Mutational Analysis of a Nanobody Modelled Against the Sulfurtransferase Subunit TusB

The most distinctive residue of the site considered here is an aspartate on a helix, with a second aspartate three positions before it and hydrophobic residues on either side. The target is TusB from Psychromonas, a subunit of a complex that relays sulfur for tRNA modification.

Target sequence: MSILHTINTSPFQTHALQQCLSLFSEQDSLLLIEDAVIAVQAKHSLFAQLQRIDQAGRLMVLTSDLEARGIENKIGKSCSYTDFVDLIVSHNSQMAW

The binder is a nanobody, and mutations were tried in its CDR loops.

Starting binder sequence: QVQLQESGGGLVQAGGSLRLSCAASGTTISSLNIGWYRQAPGKQREWVAGIYRLGTTLYADFVKGRFTISRDNAKNTVFLQMNSLKPEDTAVYYCNRGGGGLLPGSDPWGKGTQVTVSS

This is the structural model for those sequences.
Amino acid sequence: MSILHTINTSPFQTHALQQCLSLFSEQDSLLLIEDAVIAVQAKHSLFAQLQRIDQAGRLMVLTSDLEARGIENKIGKSCSYTDFVDLIVSHNSQMAW
Amino acid sequence: QVQLQESGGGLVQAGGSLRLSCAASGTTISSLNIGWYRQAPGKQREWVAGIYRLGTTLYADFVKGRFTISRDNAKNTVFLQMNSLKPEDTAVYYCNRGGGGLLPGSDPWGKGTQVTVSS
Repeated sequence: MSILHTINTSPFQTHALQQCLSLFSEQDSLLLIEDAVIAVQAKHSLFAQLQRIDQAGRLMVLTSDLEARGIENKIGKSCSYTDFVDLIVSHNSQMAW
Repeated sequence: QVQLQESGGGLVQAGGSLRLSCAASGTTISSLNIGWYRQAPGKQREWVAGIYRLGTTLYADFVKGRFTISRDNAKNTVFLQMNSLKPEDTAVYYCNRGGGGLLPGSDPWGKGTQVTVSS
């Protein structure tokens, strides 16, 4: 069973990303939206875990939220809203944090 | 029974191109997430590129800009176009369906297709 995890808060604002990673399995994917997109910059303790997820092709970040915040992602594959829909339908379930 | 068959490998000189095919039977290719993987002698198998059900594509950093994954629903086939090939791309290439993402699920690996790049 695969889960698409979506995170919408910064790792500096909440523990959502940390809690998500504690339940994250090898078949899951992680999508960062809204303020969570700041996590693709290398200034927090969870960055190494995100790098491993990215190297496996399972870390995505919403392009419109990066652009809105002026962020160039160091990790993660930028995805459009259309790509987000594809990610939802391509996983067995979705979990919003 | 869902089955995937790799083909299209061969011997090519550095700088050349090959197109690999992953043909599906027993299901419609558009209902699958498909990944390409490769394994060189003495190395672990590594993910190369993938395509999700609705068409989103992803690439490993080491092949970005040189390889293009695509899908032809009429042929029930996913392709990997490999351009600007290098000797380090020499490997057996495999396709497999994901278990919900692009990582391989529990399906057994096929025979693969050999790609050999000479200098």

The aspartate is Asp86, and its partner is Asp83. Near this helix lie strand residues Met60 and Lys77 of the target, which offer a hydrophobic and a basic surface. Every structure and outcome below is a prediction model's opinion of the interface, not a measurement. Each mutant was compared with the best design so far and replaced it only if predicted to be better.

1. The first mutant combined Y52H in CDR2 with L103N in CDR3 of the starting nanobody. It was predicted to impair binding, and the starting design was retained. Neither version could be placed dependably on the target, so there were no contacts to compare. Both mutations introduced more polar side chains, and a loss of hydrophobic surface may have contributed.

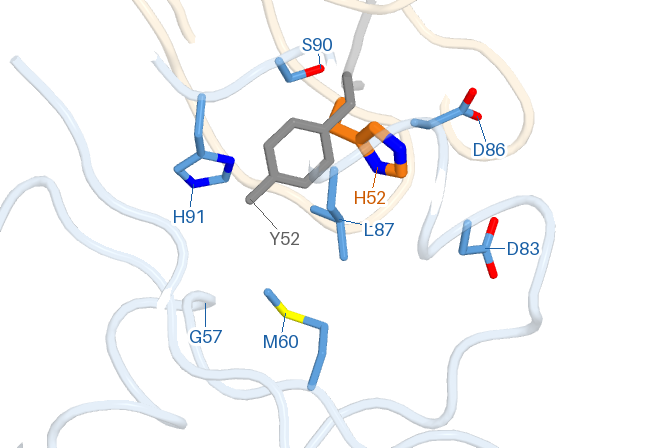
Close-up of Y52H, with the old side chain in gray, the new one in orange and target residues including Met60, Asp86 and Leu87 in blue. Each close-up shows one of several predicted models, with close polar atoms joined by dashes; the text goes by what most predictions agree on, which may be fewer bonds.

2. Y52F in CDR2 was joined by G99D, G100P and L103N in CDR3. The combination was predicted to be deleterious, so none of the four mutations was kept. Phenylalanine preserves the aromatic ring of the binder's Tyr52, whereas the CDR3 mutations add charge, rigidity and polarity. With no reliable placement before or after, the contacts cannot say which of these mattered.

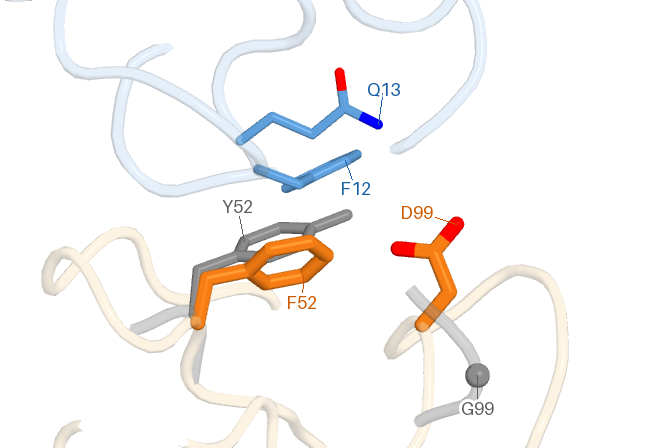
Close-up of Y52F and G99D near the target's Phe12 and Gln13, with the old binder laid onto the new pose.

3. The third mutant carried T56P in CDR2 and L103Y in CDR3. A loss of binding was again predicted, and the starting design remained the reference. Proline removes the hydroxyl of the binder's Thr56 and stiffens the loop, while tyrosine enlarges position 103. The interface was still unresolved, so the contacts offer no explanation.

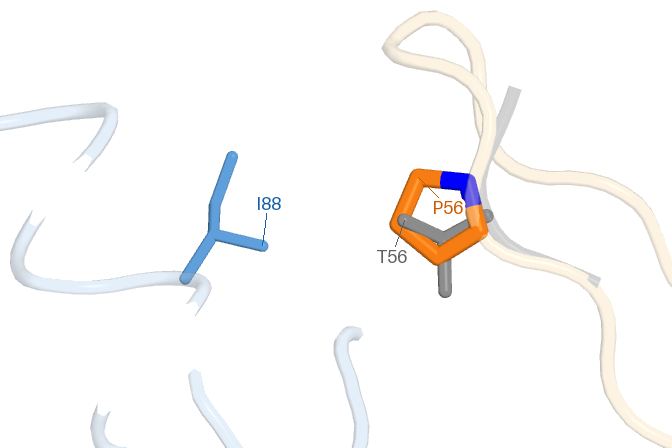
Close-up of T56P near the target's Ile88, with the old binder laid onto the new pose.

4. G99N and L102G, both in CDR3, were introduced together. This mutant was predicted to improve binding greatly and became the best design so far. It also had a confident placement, in which the binder's Asn99 lightly touched the target's Gln27 and Gly102 came near Ala56 and Arg58. A polar side chain facing Gln27 and a smaller residue at 102 may both suit this surface, but the two effects were not separated.

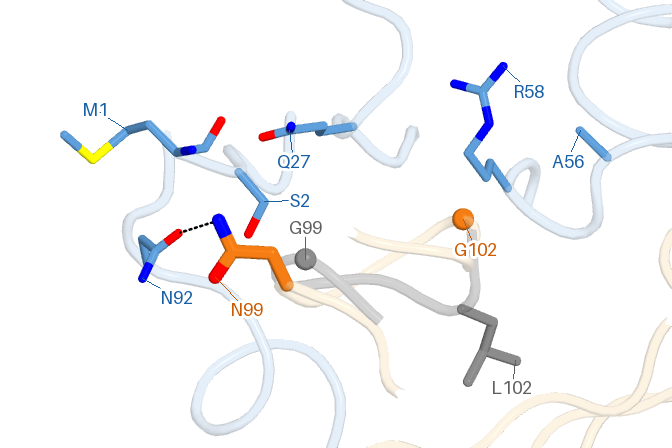
Close-up of G99N and L102G, with target residues including Gln27, Ala56 and Arg58.

5. N99P and L103S were then made in CDR3 of the new best design. A large loss was predicted, and the mutant was not carried forward. Before the change, the binder's Asn99 made slight contact with the target's Gln27, and Leu103 with Ala56. Afterwards no trustworthy interface remained. Both original contacts were weak, so they do not readily account for so large an effect.

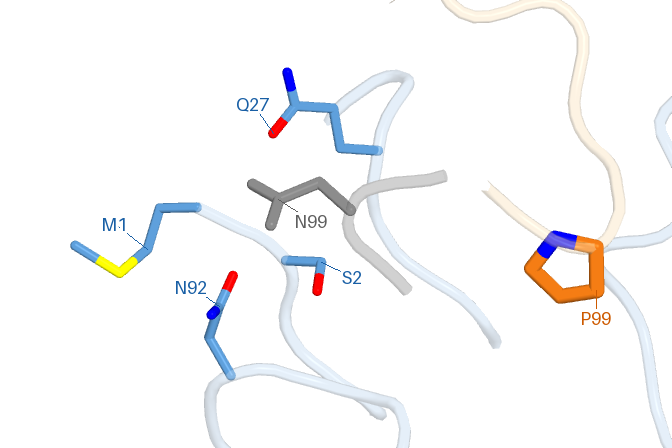
Close-up of N99P near the target's Ser2 and Gln27, with the variant laid onto the earlier design's pose.

6. Three CDR2 mutations, G55R, T56S and L58Y, were combined with G101A in CDR3. Together they were predicted to impair binding severely, leaving the best design unchanged. In that design, the backbone of the binder's Gly55 hydrogen-bonded to the target's Asp86. Thr56 hydrogen-bonded to Asp83 and Asp86 through its side chain and to Asp86 through its backbone, and Leu58 lay against Met60 and Lys77. The mutant had no dependable placement. Serine retains a hydroxyl, so the loss of that group cannot be the reason; the bulk of arginine at a glycine position is one possibility.

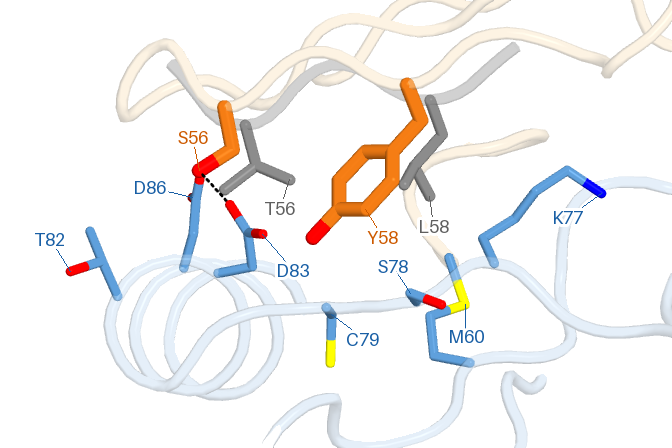
Close-up of L58Y and T56S, with target residues including Met60, Lys77, Asp83 and Asp86.

7. L54K and Y59L in CDR2 accompanied G100S and G101R in CDR3. This mutant was predicted to be strongly deleterious and was set aside. The binder's Leu54 had packed against the target's Asp86 and Val89 and hydrogen-bonded to Asp86 through its backbone, whereas Tyr59 made only slight contact with Lys77. The model no longer gave a reliable pose. Lysine could in principle attract Asp86, but it is poorly suited to hydrophobic Val89, which may have contributed.

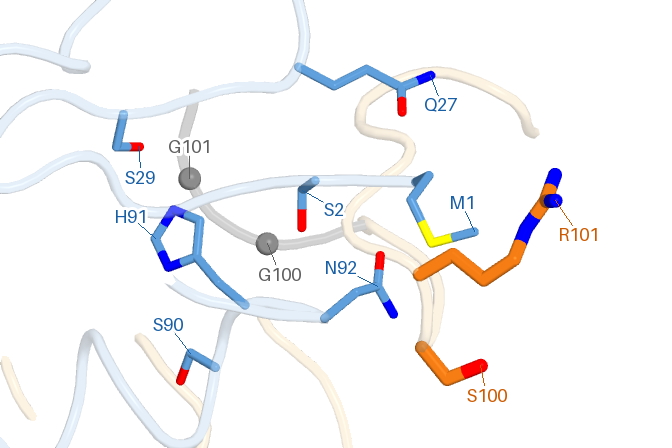
Close-up of G101R and G100S, with target residues including Gln27, Ser90 and His91 and the variant laid onto the earlier design's pose.

8. N99P was tested again in CDR3, this time with S106E. The pair was predicted to impair binding, though less drastically than the previous mutant, and was rejected. The binder's Pro99 still grazed the target's Gln27, as Asn99 had, and position 106 made no steady contact in either version. Proline lacks the polar side chain of asparagine, a plausible but unproven reason for the loss.

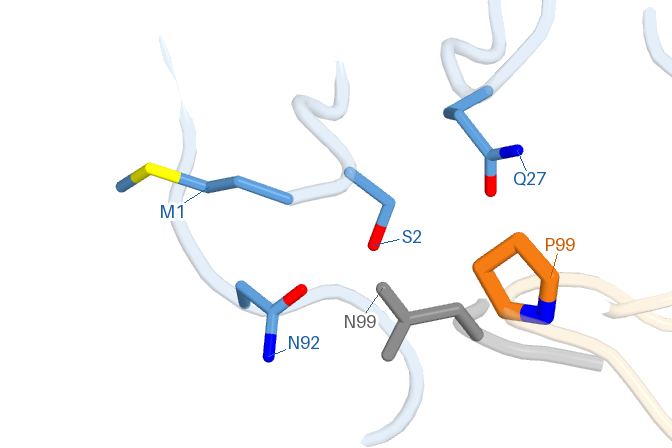
Close-up of N99P, with target residues including Ser2 and Gln27.

9. Y52N, R53N and L58S in CDR2 were combined with G102E in CDR3. A large loss of binding was predicted, and the best design stood. There, the binder's Tyr52 packed on the target's Leu87 and Ser90. Arg53 hydrogen-bonded through its backbone to Asp86 and Ser90 and through its side chain to the backbone of Val89. The mutant adopted a different pose, with Asn52 bonded to the backbone of Leu23, Asn53 against Ile3, and Ser58 bonded to Ser22. The smaller, more polar CDR2 side chains probably could not maintain the original hydrophobic packing.

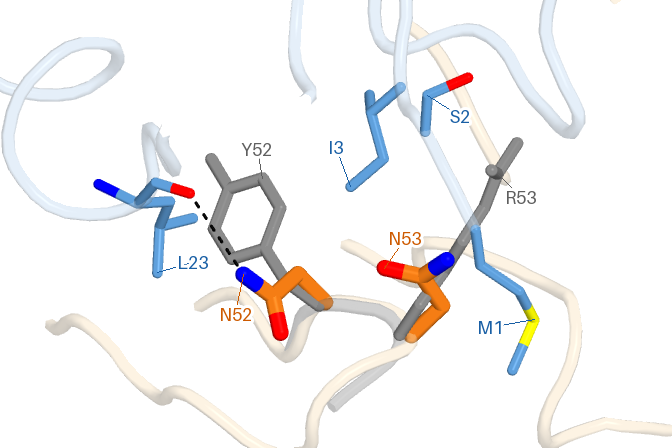
Close-up of Y52N and R53N near the target's Ile3 and Leu23, with the old binder laid onto the new pose.

10. The next mutant carried Y52L and T56V in CDR2, and G101Y and G102D in CDR3. It was predicted to be highly deleterious and was discarded. In another altered pose, the binder's Leu52 kept its packing on the target's Leu87 but not on Ser90. Val56 moved against Met60, losing the hydrogen bonds to Asp83 and Asp86, while Tyr101 gained contact with Val89 and Ser90. Valine cannot replace the hydrogen-bonding hydroxyl of threonine, which may explain part of the loss.

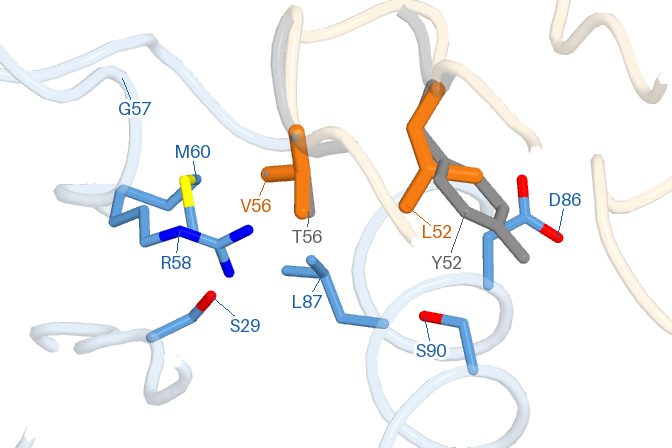
Close-up of T56V and Y52L, with target residues including Met60, Asp86 and Leu87 and the old binder laid onto the new pose.

11. T56L in CDR2 was paired with L103S in CDR3. Binding was predicted to be greatly impaired, so neither mutation was adopted. The pose shifted, and the binder's Leu56 lost every steady contact that Thr56 had made with the target's Asp83 and Asp86. Ser103 likewise lost the slight contact with Ala56. A nonpolar leucine is a poor match for two aspartates, a likely contribution to the result.

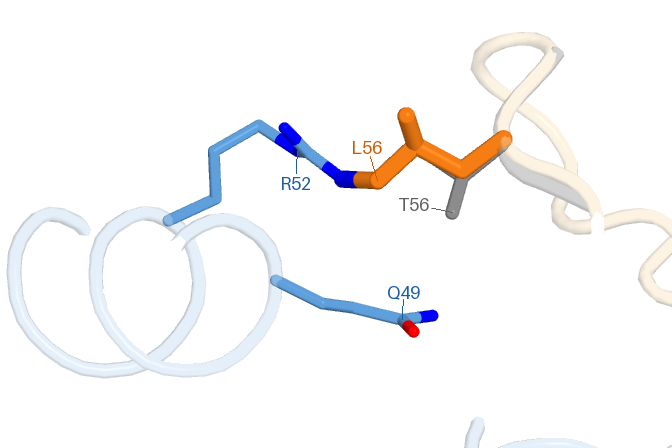
Close-up of T56L near the target's Gln49 and Arg52, with the old binder laid onto the new pose.

12. L58F in CDR2 was combined with N99Q, G100S and P104D in CDR3. A gain in binding was predicted, and this mutant became the best design so far. The binder's Phe58 kept the packing of Leu58 on the target's Met60 and Lys77, and Tyr52 now reached Met60 as well. Gln99 lightly touched Ser2, Gln27, Ser29 and Arg58, and Asp104 came close to Gln27; Ser100 made no steady contact. The larger aromatic surface at 58 and the longer polar side chain at 99 may each have helped, but the mutations were not isolated.

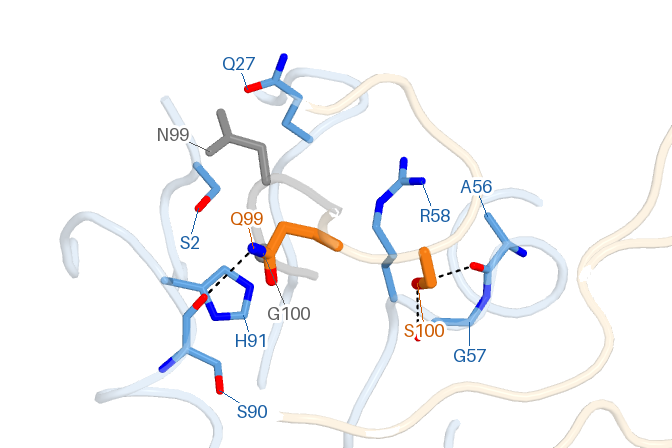
Close-up of N99Q and G100S, with target residues including Ser2, Gln27 and Arg58 and the old binder laid onto the new pose.

13. R53M in CDR2 and G102Y in CDR3 were made on this improved design. The mutant was predicted to be strongly deleterious and was not kept. The binder's Arg53 had bonded through its side chain to the backbone of the target's Val89, while Gly102 had no steady contact. No dependable interface survived. Methionine cannot form the hydrogen bond made by the arginine side chain, which may be part of the cause.

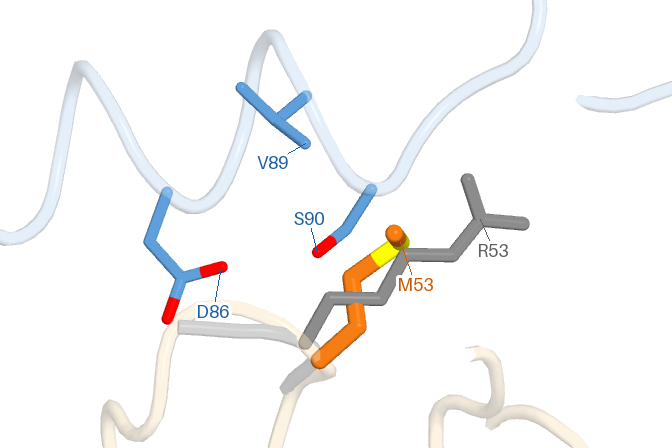
Close-up of R53M near the target's Asp86, Val89 and Ser90, with the variant laid onto the earlier design's pose.

14. Y52E in CDR2 was introduced with G102S in CDR3. A severe loss was predicted, and the best design was retained. The binder's Tyr52 had packed on the target's Met60, Leu87 and Ser90, but the mutant could not be placed with confidence. Glutamate replaces an aromatic surface with negative charge near Asp86, an unfavorable exchange on both counts.

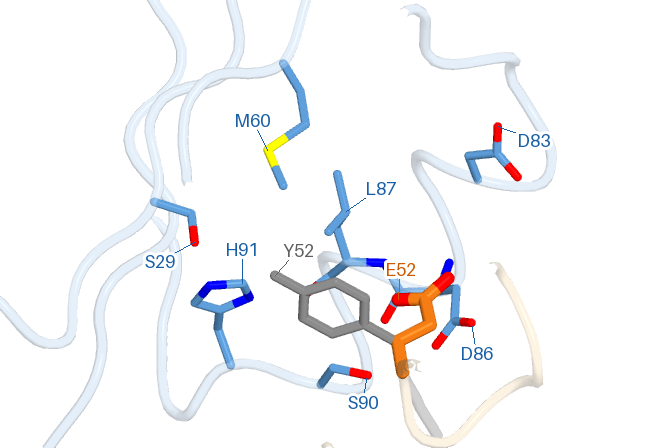
Close-up of Y52E, with target residues including Met60, Asp86 and Leu87 and the variant laid onto the earlier design's pose.

15. F58D in CDR2 was accompanied by S100I, G101R and L103R in CDR3. These mutations were together predicted to impair binding greatly, and all were dropped. Only the binder's Phe58 had made steady contact, against the target's Met60 and Lys77; the interface was no longer resolved. Aspartate might attract Lys77, but it cannot supply the hydrophobic surface that suited Met60.

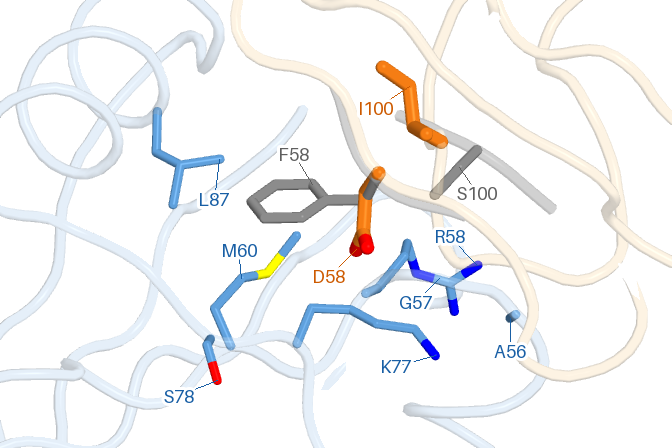
Close-up of S100I and F58D, with target residues including Arg58, Met60 and Lys77 and the variant laid onto the earlier design's pose.

16. L54Y and T56K in CDR2 were joined by Q99Y and L103N in CDR3. The outcome was a large predicted loss, and the reference did not change. The contacts of the binder's Leu54 with the target's Asp86 and Val89, and those of Thr56 with Asp83 and Asp86, were no longer reliably modelled. Lysine should be attracted to the aspartates, so charge does not explain the result; the greater size of the new side chains might.

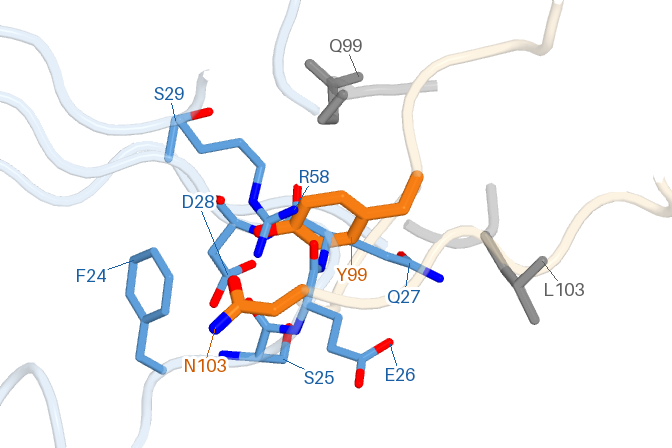
Close-up of Q99Y and L103N, with target residues including Gln27, Ser29 and Arg58 and the variant laid onto the earlier design's pose.

17. T56I in CDR2 was combined with S100N in CDR3. Binding was predicted to be greatly impaired, and the mutant was rejected. The binder's Ile56 kept its packing on the target's Asp83 and Asp86 and its backbone hydrogen bond to Asp86, but lost the side-chain hydrogen bonds. Asn100 gained light contacts, including Gln27 and Arg58, and Phe58 packed on Cys79. The missing hydroxyl is the clearest candidate for the loss, as the new contacts evidently did not compensate.

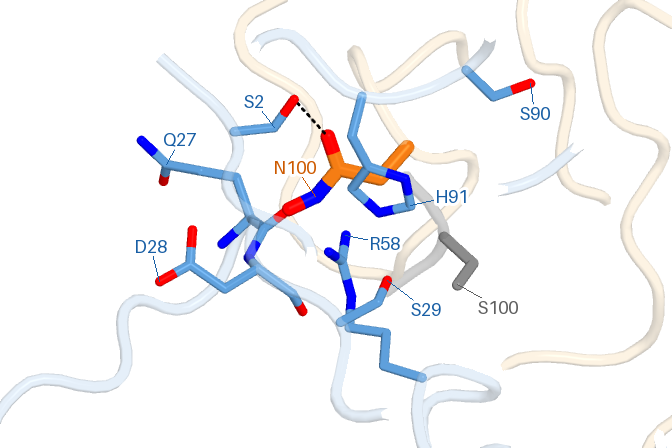
Close-up of S100N, with target residues including Gln27, Arg58 and His91 and the old binder laid onto the new pose.

18. N33A in CDR1, Y52P and L54F in CDR2, and D104E in CDR3 were made together. The mutant was predicted to be strongly deleterious and was not adopted. The binder's Asn33 had hydrogen-bonded to the target's Ser90, including its backbone, and Tyr52 had packed on Met60, Leu87 and Ser90. No trustworthy pose remained. Alanine cannot make the side-chain hydrogen bonds of asparagine, and proline lacks the aromatic ring of tyrosine; either loss may have contributed.

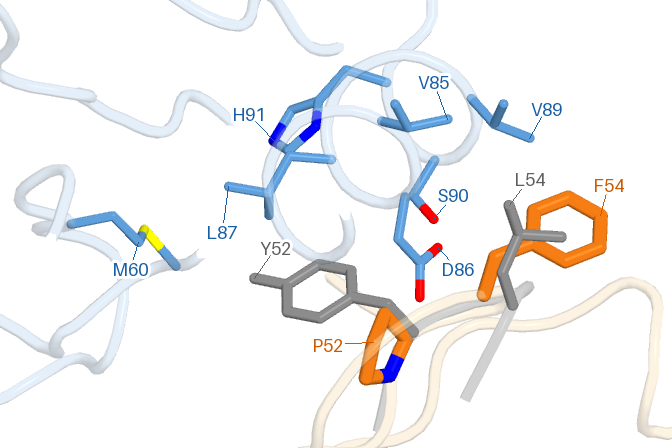
Close-up of Y52P and L54F, with target residues including Met60, Asp86 and Val89 and the variant laid onto the earlier design's pose.

The best design overall was therefore the mutant from paragraph 12, which was predicted to bind far better than the starting nanobody.

Final binder sequence: QVQLQESGGGLVQAGGSLRLSCAASGTTISSLNIGWYRQAPGKQREWVAGIYRLGTTFYADFVKGRFTISRDNAKNTVFLQMNSLKPEDTAVYYCNRGQSGGLDGSDPWGKGTQVTVSS

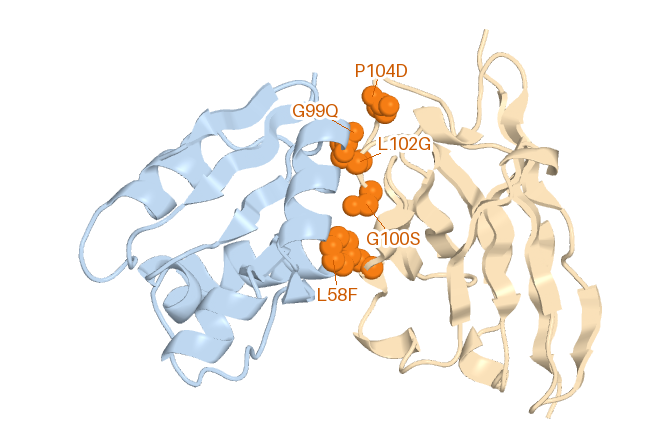
The whole final complex, with the target in pale blue, the binder in pale orange and the side chains that differ from the start as orange spheres.

What this target wants from a binder, according to the predictions, is a CDR2 that fits closely against the helix carrying Asp83 and Asp86. Position 56 favored threonine, which combined packing with hydrogen bonds to both aspartates; none of its replacements appeared in an improved mutant. Position 52 favored tyrosine against Met60, Leu87 and Ser90, and position 54 favored leucine against Asp86 and Val89. Arginine at 53 and asparagine at 33 supplied hydrogen bonds at the helix end, and glycine at 55 contributed through its backbone. Position 58 called for a hydrophobic side chain over Met60 and Lys77: phenylalanine accompanied a gain, whereas tyrosine, serine and aspartate accompanied losses. The framework residues Trp47 and Asp61 also supported the final interface, the latter through a salt bridge with Lys77, but neither was varied.

CDR3 played a lighter part. Asparagine and then glutamine at 99, with glycine at 102, accompanied the gains, while proline at 99 and larger or polar residues at 102 did not. The predictions favor avoiding negative charge at 52, nonpolar replacements at 56, and polar or charged ones at 58. Because every mutant combined several mutations, these preferences remain provisional until each is tested alone.